# An antibody Fv against an endoribonuclease L-PSP family protein

How does an antibody grip a surface made largely of amides and carboxylates, groups that are already content in water? This site, on an endoribonuclease L-PSP family protein from Gammaproteobacteria, combines such a polar helix face with a tyrosine, a nearby methionine and a stretch of exposed strand backbone.

Target sequence: MTIKRIHPSERFCEISIYNGIAYFAGQVPEETLEKNAYEQTKEVLSLIDKLLAEIGSHKGNILNAQIFLADMQDYAQLNQAWDEWVDRSNPPSRATVEAKLAVPEWKVEIVITAAV

Starting Fv: VH: EVQLQESGPSLVKPSQTLSLTCSVTGDSITEDEWSWIRKFPGNKLEYMGYIIYNGWIFYHPSLKSRISITRDTSKNQYYLQLNSVTTEDTATYYCASDLSAVWGAGTTVTVSS VL: DIVLTQSPATLSVTPGDSVSLSCRASQSVGTLLHWYQQKSHESPRLLIKYASTLLSGIPSRFSGSGSGTDFTLSINSVETEDFGMYFCQQGNALPFTFGGGTKLEIK

Structure prediction before any mutation:
Amino acid sequence: MTIKRIHPSERFCEISIYNGIAYFAGQVPEETLEKNAYEQTKEVLSLIDKLLAEIGSHKGNILNAQIFLADMQDYAQLNQAWDEWVDRSNPPSRATVEAKLAVPEWKVEIVITAAV
Amino acid sequence: EVQLQESGPSLVKPSQTLSLTCSVTGDSITEDEWSWIRKFPGNKLEYMGYIIYNGWIFYHPSLKSRISITRDTSKNQYYLQLNSVTTEDTATYYCASDLSAVWGAGTTVTVSS
Amino acid sequence: DIVLTQSPATLSVTPGDSVSLSCRASQSVGTLLHWYQQKSHESPRLLIKYASTLLSGIPSRFSGSGSGTDFTLSINSVETEDFGMYFCQQGNALPFTFGGGTKLEIK
């Protein structure tokens, strides 16, 4: 069994795949830095959808989602974007915690694992 | 399926502490967001606060000096404590679940000498 | 705090009429606006989540619309079980707040 690495750089890769499971780098907003947590979460979830498609998977195969919020006051806005996007027949396990994120404009970061 | 039931005193004297219990059946309180909401005479609703799955708690700013929301996951219950009550705290108190969109039947609490 | 203003305060109608209830926010809440029904001696019941998403088990004669500051709950062909109080609630900013309610009553 070999580890497949998607979009590698010197420091990390975007996705590591081993034994049918994909481990994703944390996804953060890029185009919505001036927007609220609802819009930033929508962008992050769309980036996740794109990466899943690159490896022949989809959001119904997500196993776990770790969500980091810069401010827990944004929890309802996070959940609105999530509720509009999630596969309700195949929801992942999920955890949400508050954390100071690496870039001040980031309101959300999401790390997933998925089946391939 | 999910059911919520409030319990506690119907009469509390001014300056005392109001303590209410919400008993949850049909789901684990570690799986949802659990709220306390009150309805004053005259049909005014106030969202008092809530506790989420991981124990994070949000309180209405006007109440934060005297409100406490706690839970006991082994009993599948969560609690409201409101200190130093006045007659203006007379209301019907509801517990509610966010994801299941279920409210308890409500319990009316009168604050009076 | 975000103030939600509901109008009219009372709406008197005959069963079969179609009605619209208004909720106006003092600042934008995006679409994070919910509608509740409360009948006499009952607890509130969520009808519509996120401005326009009808909850499972709610009759299709109910619908919601709006974004930002202006929201509408519509009831096509009111039935006798629809009479009661209707509240909007915003979840965009803490503290979460409710409107003052609209009473839907029989003419």

Nothing here is assayed; structures and binding outcomes alike are computed. Numbering runs sequentially along each chain and follows no antibody scheme.

At the start, heavy Glu33 hydrogen-bonds to target Tyr75 and Asn79, heavy Ile52 rests against Tyr75, and heavy Trp56 covers target Met72. Heavy Tyr53 and Asn54 hydrogen-bond to the backbone of target Thr96. Light Thr31, Leu32, Tyr50 and Asn92 line the helix, while light Leu94 meets target Gln73.

## Both CDR2 loops and the light chain's helix contacts

Round 1. In the light p.Thr53Lys variant, predicted recognition of the target is about the same. Neither threonine nor lysine keeps a steady target contact from this CDR-L2 position, so the added charge apparently finds no partner. The starting design stays.

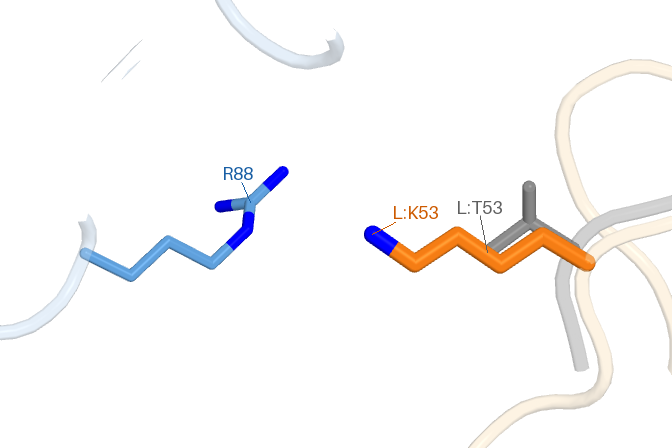
Light p.Thr53Lys with target Arg88, showing the old side chain in gray, the new one in orange and the target in blue. Here and below, any dashes link polar atoms that lie close in one sampled model; some don't hold up in repeat predictions, and the text doesn't count them.

Round 2. When heavy p.Tyr50Leu and light p.Leu32Met are introduced, the modelled complex is far weaker. Heavy Tyr50 in CDR-H2 only grazes target Tyr75, whereas light Leu32 in CDR-L1 nestles against target Ala76, Gln77 and Gln80. Flexible methionine may fit there less well than branched leucine, but the variant cannot be placed reliably and neither replacement is isolated. Both are dropped.

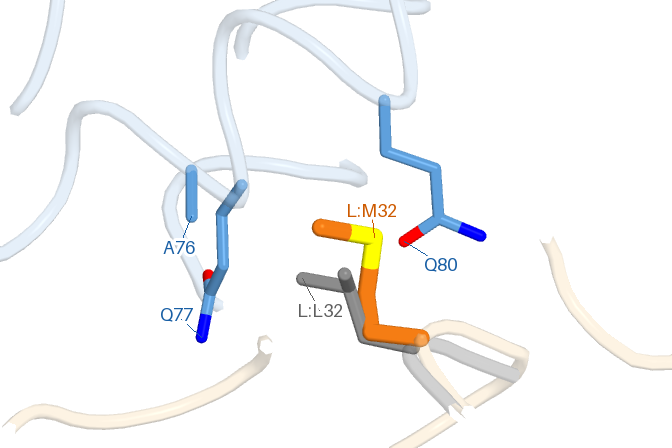
Light p.Leu32Met, laid onto the earlier design's pose, with target Ala76, Gln77 and Gln80.

Round 3. For this binder, heavy p.Trp56Tyr with light p.Leu33Phe is predicted to help binding. The smaller CDR-H2 ring still covers target Met72, and light residue 33 in CDR-L1 has no lasting target contact in either form. Heavy Glu33 loses its hydrogen bond to target Tyr75, so the contacts do not explain the gain. This variant becomes the best design so far.

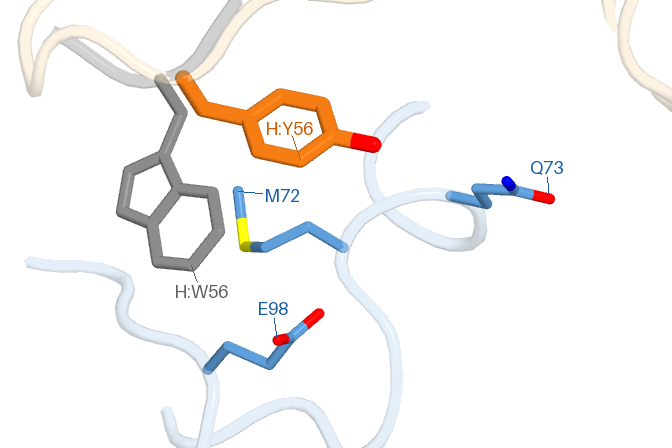
Heavy p.Trp56Tyr with target Met72, Gln73 and Glu98.

Round 4. If heavy p.Tyr56Phe and the reversion light p.Phe33Leu are made, binding is expected to be far poorer. Heavy Phe56 still lies against target Met72, light residue 33 still lacks a steady partner, and heavy Glu33 even regains its bond to target Tyr75. Again the contacts offer no explanation. Heavy Tyr56 and light Phe33 stay.

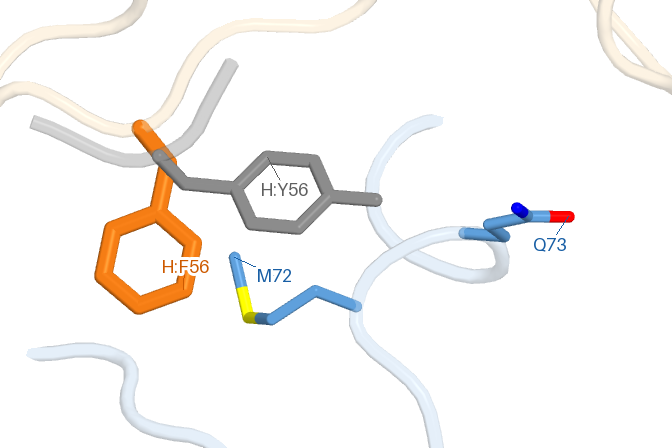
Heavy p.Tyr56Phe with target Met72 and Gln73.

Round 5. Predicted binding after light p.Tyr50Asp and light p.Asn92Ser: greatly reduced. Tyr50 in CDR-L2 lies across target Gln80 and Asp83 and hydrogen-bonds to the latter, while Asn92 in CDR-L3 bonds to target Gln77 through both side chain and backbone. Aspartate may repel Asp83 and serine may fall short of Gln77, though no trustworthy pose is available to check either idea. Neither is kept.

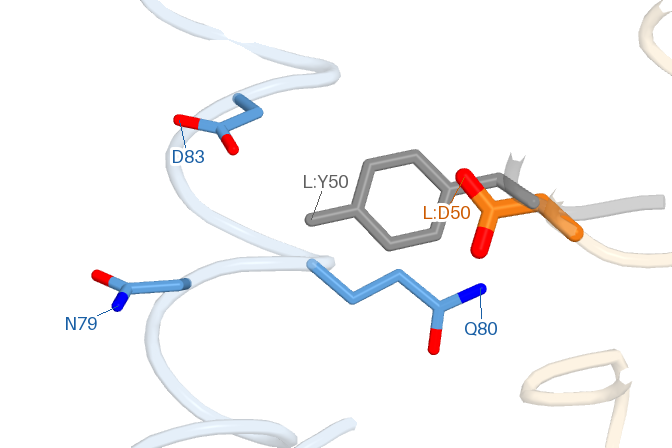
Light p.Tyr50Asp with target Asn79, Gln80 and Asp83.

Round 6. Light p.Leu32Tyr with light p.Leu94Ile is predicted to strongly disfavor complex formation. Leu32 sits against the target helix, and Leu94 in CDR-L3 against target Gln73. A bulky ring or a branch nearer the backbone could spoil those fits, but the variant's placement is uncertain. Both leucines stay.

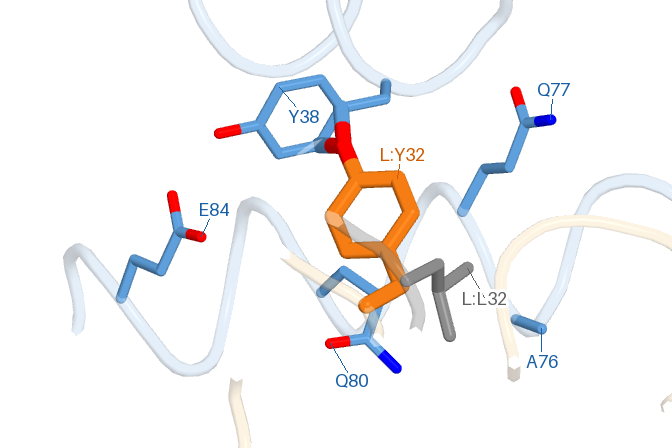
Light p.Leu32Tyr with target Tyr38, Ala76, Gln77, Gln80 and Glu84.

Round 7. With light p.Thr53Lys, now made on the round 3 design, computed recognition is essentially unchanged. Threonine has no steady contact, while lysine this time comes near the similarly positive target Arg88. Any repulsion seems to cost little, perhaps because lysine can bend toward solvent. Threonine is retained.

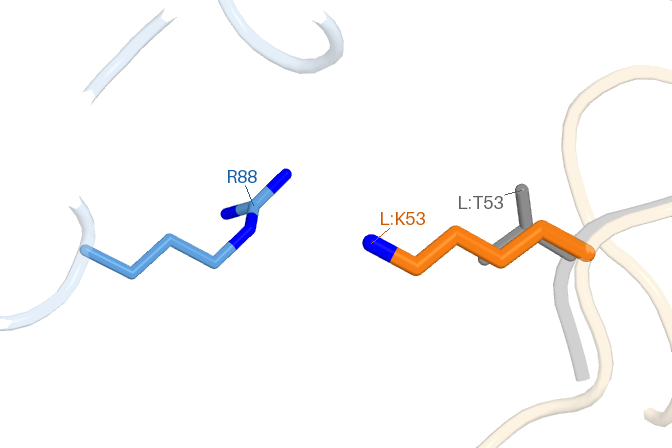
Light p.Thr53Lys with target Arg88.

## Both CDR1 loops and the surface around target Tyr75

Round 8. When heavy p.Ile29Arg is introduced, the modelled complex is tighter. Neither side chain at this CDR-H1 position holds a target contact, but nearby heavy Asp32 now presses against target Tyr75 and hydrogen-bonds to it. The benefit is plausibly indirect, through a shift in how the loop presents Asp32. Arg29 joins the best design so far.

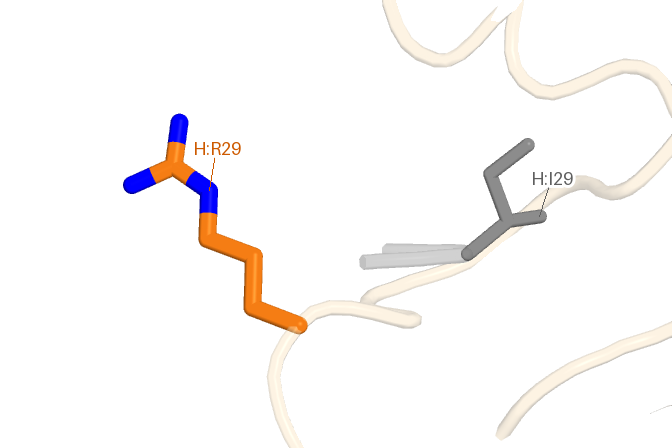
Heavy p.Ile29Arg, with the old binder laid onto the new pose and no target residue near enough to draw.

Round 9. For this binder, heavy p.Asp32Thr with light p.Leu32Tyr is predicted to hinder binding severely. Threonine loses the hydrogen bond to target Tyr75 and only brushes that residue. Light Tyr32 still meets target Ala76 and Gln80 but gives up Gln77. Both chains lose contact, so this round alone cannot divide the cost. The pair is dropped.

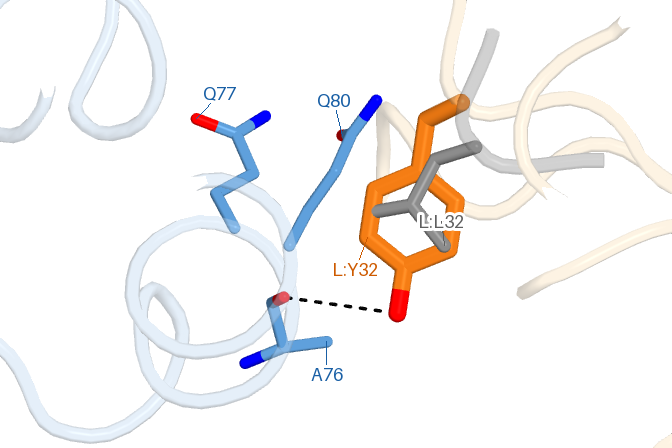
Light p.Leu32Tyr with target Ala76, Gln77 and Gln80.

Round 10. If heavy p.Asp32Thr is made alone, binding is expected to be poorer. The hydrogen bond and close fit to target Tyr75 again dwindle to a glancing touch, suggesting that a carboxylate is the better partner for the phenol. The loss is smaller than in round 9, which implies that light Tyr32 carries a cost of its own. Heavy Asp32 stays.

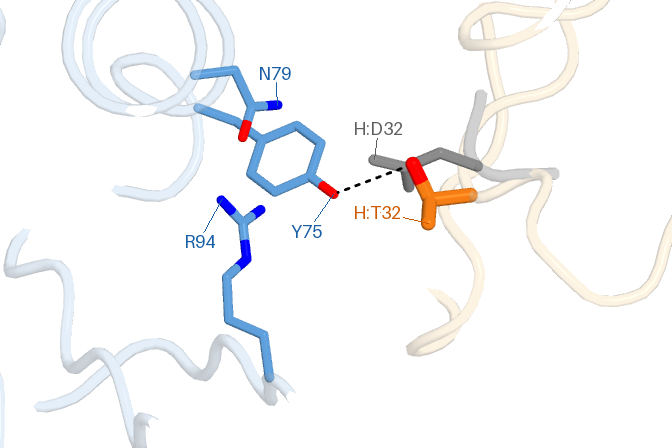
Heavy p.Asp32Thr with target Tyr75, Asn79 and Arg94.

## Target Gln80 and Asp83, and the Met72 loop

Round 11. Computed binding after light p.Thr31Asn and light p.Tyr50Ser: sharply reduced. Thr31 in CDR-L1 hydrogen-bonds to target Gln80, whereas asparagine merely skims Gln80 and Glu84. Serine keeps none of the tyrosine's contacts, probably because its hydroxyl has so little reach. Light Asn92 also loses a hydrogen bond to target Gln77. Neither replacement is carried forward.

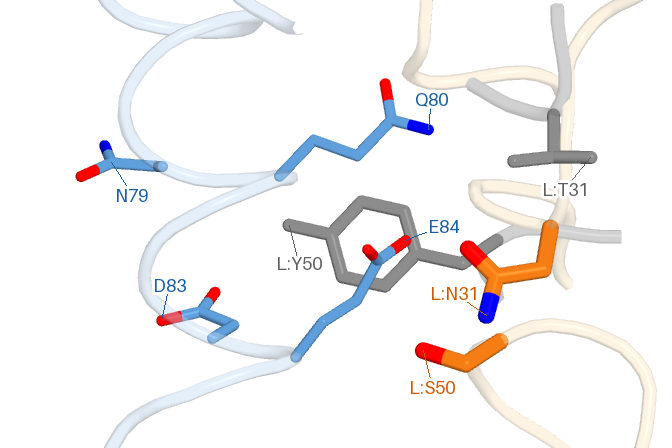
Light p.Tyr50Ser and p.Thr31Asn with target Asn79, Gln80, Asp83 and Glu84.

Round 12. Light p.Tyr50Glu is predicted to weigh heavily against complex formation. A ring that covers target Gln80 and bonds to Asp83 gives way to a negative charge beside target Asp83 and Glu84. Light Phe96 in CDR-L3 also loses its contact with target Ala76. Repulsion probably compounds the loss of the ring, and tyrosine stays.

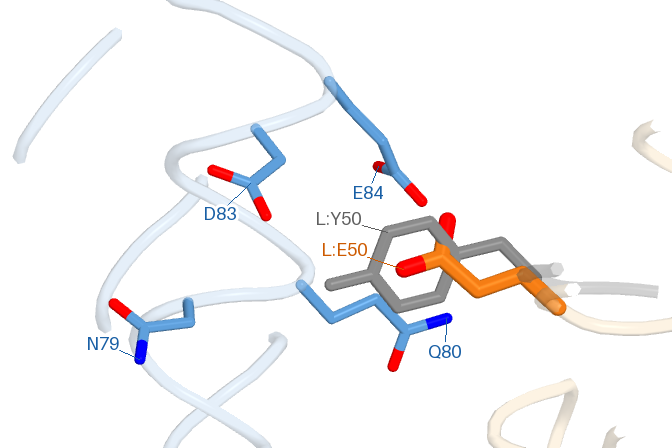
Light p.Tyr50Glu with target Asn79, Gln80, Asp83 and Glu84.

Round 13. In the heavy p.Tyr56Phe variant, predicted recognition is intact. Either ring rests on target Met72, so the hydroxyl appears dispensable. This points to light residue 33 as the source of the loss in round 4, although the background now includes heavy Arg29. With no gain, heavy Tyr56 remains.

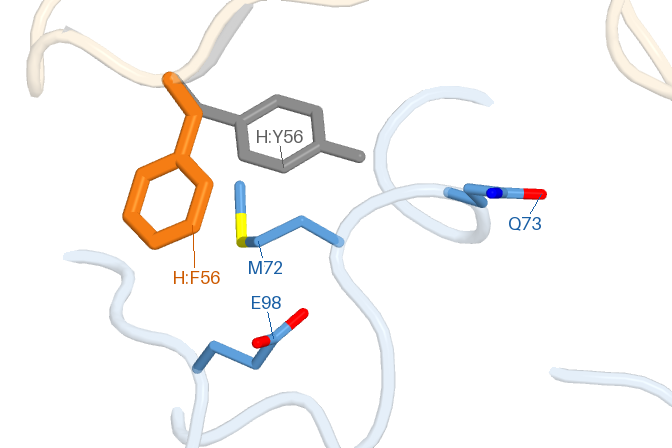
Heavy p.Tyr56Phe with target Met72, Gln73 and Glu98.

Round 14. When light p.Tyr50Thr is introduced, the modelled complex is much weaker. The hold on target Gln80 and Asp83 becomes a faint touch on target Tyr38 and Glu84. Light Thr31 and Asn92 lose hydrogen bonds to target Gln80 and Gln77, respectively, light Leu32 trades target Ala76 for Tyr38, and heavy Tyr53 picks up target Tyr75. Such scattered changes suggest that the Fv shifts on the helix. The replacement is dropped.

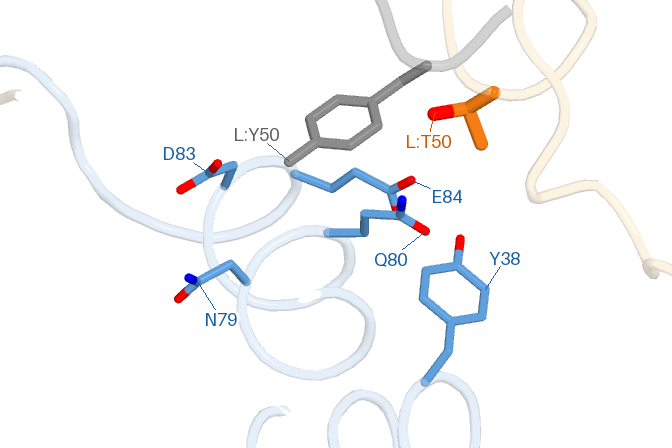
Light p.Tyr50Thr with target Tyr38, Asn79, Gln80, Asp83 and Glu84.

Round 15. For this binder, light p.Tyr50Phe with light p.Gly91Ala greatly hinders predicted binding. Phenylalanine still covers target Gln80 but, lacking a hydroxyl, no longer engages Asp83. In CDR-L3, glycine's slight touch on target Ala76 disappears with alanine. The missing hydrogen bond is a plausible cause, though the added methyl may also disturb the loop. Neither is kept.

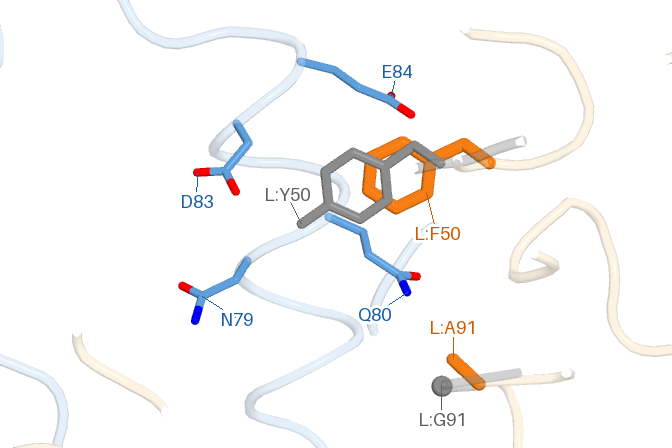
Light p.Tyr50Phe and p.Gly91Ala with target Asn79, Gln80, Asp83 and Glu84.

Round 16. If light p.Tyr50Phe is paired with light p.Gly91Arg, binding is expected to be far poorer. The hydroxyl that serves target Asp83 is absent, and arginine may find no room where glycine approaches target Ala76. Without a dependable pose, both explanations remain conjecture. The best design so far stands.

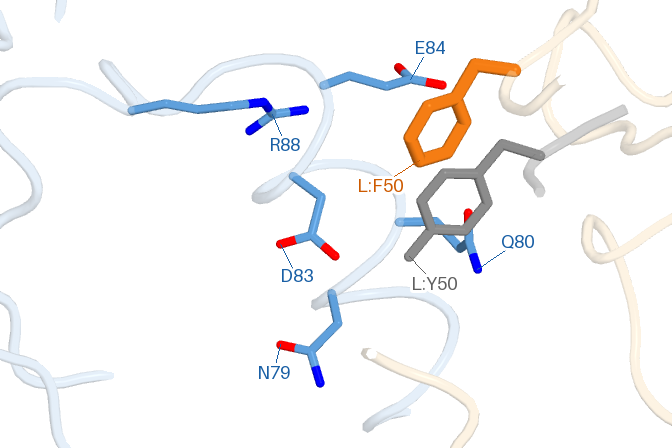
Light p.Tyr50Phe with target Asn79, Gln80, Asp83, Glu84 and Arg88.

Round 17. Predicted binding after light p.Thr31Tyr: much reduced. Threonine's hydrogen bond to target Gln80 gives way to a marginal contact. Both residues carry a hydroxyl, but tyrosine holds it much farther from the backbone, probably out of position for the amide. Threonine stays.

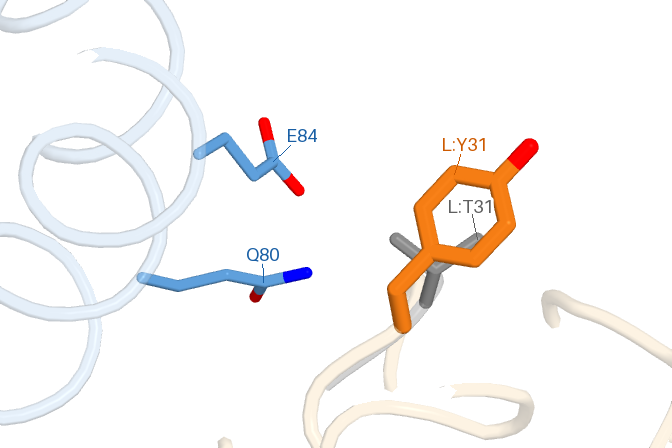
Light p.Thr31Tyr with target Gln80 and Glu84.

## The whole interface

The overall best is the round 8 design, carrying heavy p.Ile29Arg, heavy p.Trp56Tyr and light p.Leu33Phe. Its predicted binding is far better than that of the starting Fv, and its interface is modelled with moderate confidence.

Final Fv: VH: EVQLQESGPSLVKPSQTLSLTCSVTGDSRTEDEWSWIRKFPGNKLEYMGYIIYNGYIFYHPSLKSRISITRDTSKNQYYLQLNSVTTEDTATYYCASDLSAVWGAGTTVTVSS VL: DIVLTQSPATLSVTPGDSVSLSCRASQSVGTLFHWYQQKSHESPRLLIKYASTLLSGIPSRFSGSGSGTDFTLSINSVETEDFGMYFCQQGNALPFTFGGGTKLEIK

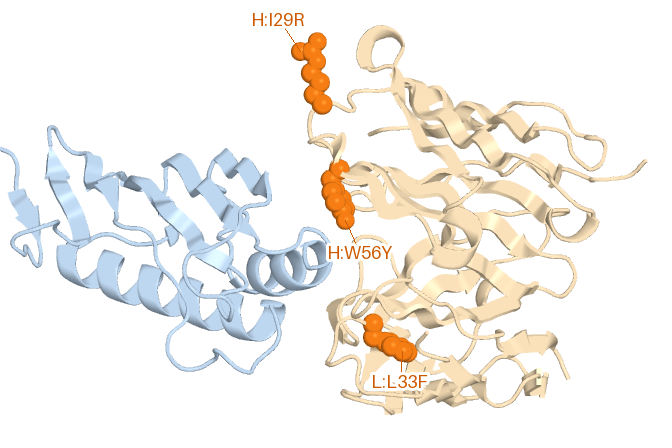
The final complex, with the target pale blue, the binder pale orange and the side chains that differ from the start as orange spheres.

Along the helix, the predictions favor accurately placed, uncharged hydrogen-bond partners. Light position 50 wants tyrosine, with its ring on target Gln80 and its hydroxyl at Asp83, and light position 31 wants a short hydroxyl side chain for Gln80. Light Leu32 supplies a compact nonpolar surface against target Ala76, Gln77 and Gln80, and light Asn92 an amide for Gln77, though both are varied only in pairs. Light Leu94 and Phe96 add nonpolar cover for target Gln73 and Ala76.

On the heavy chain, the predictions favor aspartate at position 32 for target Tyr75, flanked by heavy Glu33 and Ile52, and tyrosine or phenylalanine at position 56 for target Met72. Heavy Tyr53 and Asn54, never varied, hold the backbone of target Thr96. Heavy Arg29 and probably light Phe33 help without steady target contacts, so residues that may shape the loops deserve attention too.

The predictions argue against an acid near target Asp83 and Glu84, a small side chain at light position 50, and a bulky ring at light position 31 or, probably, 32.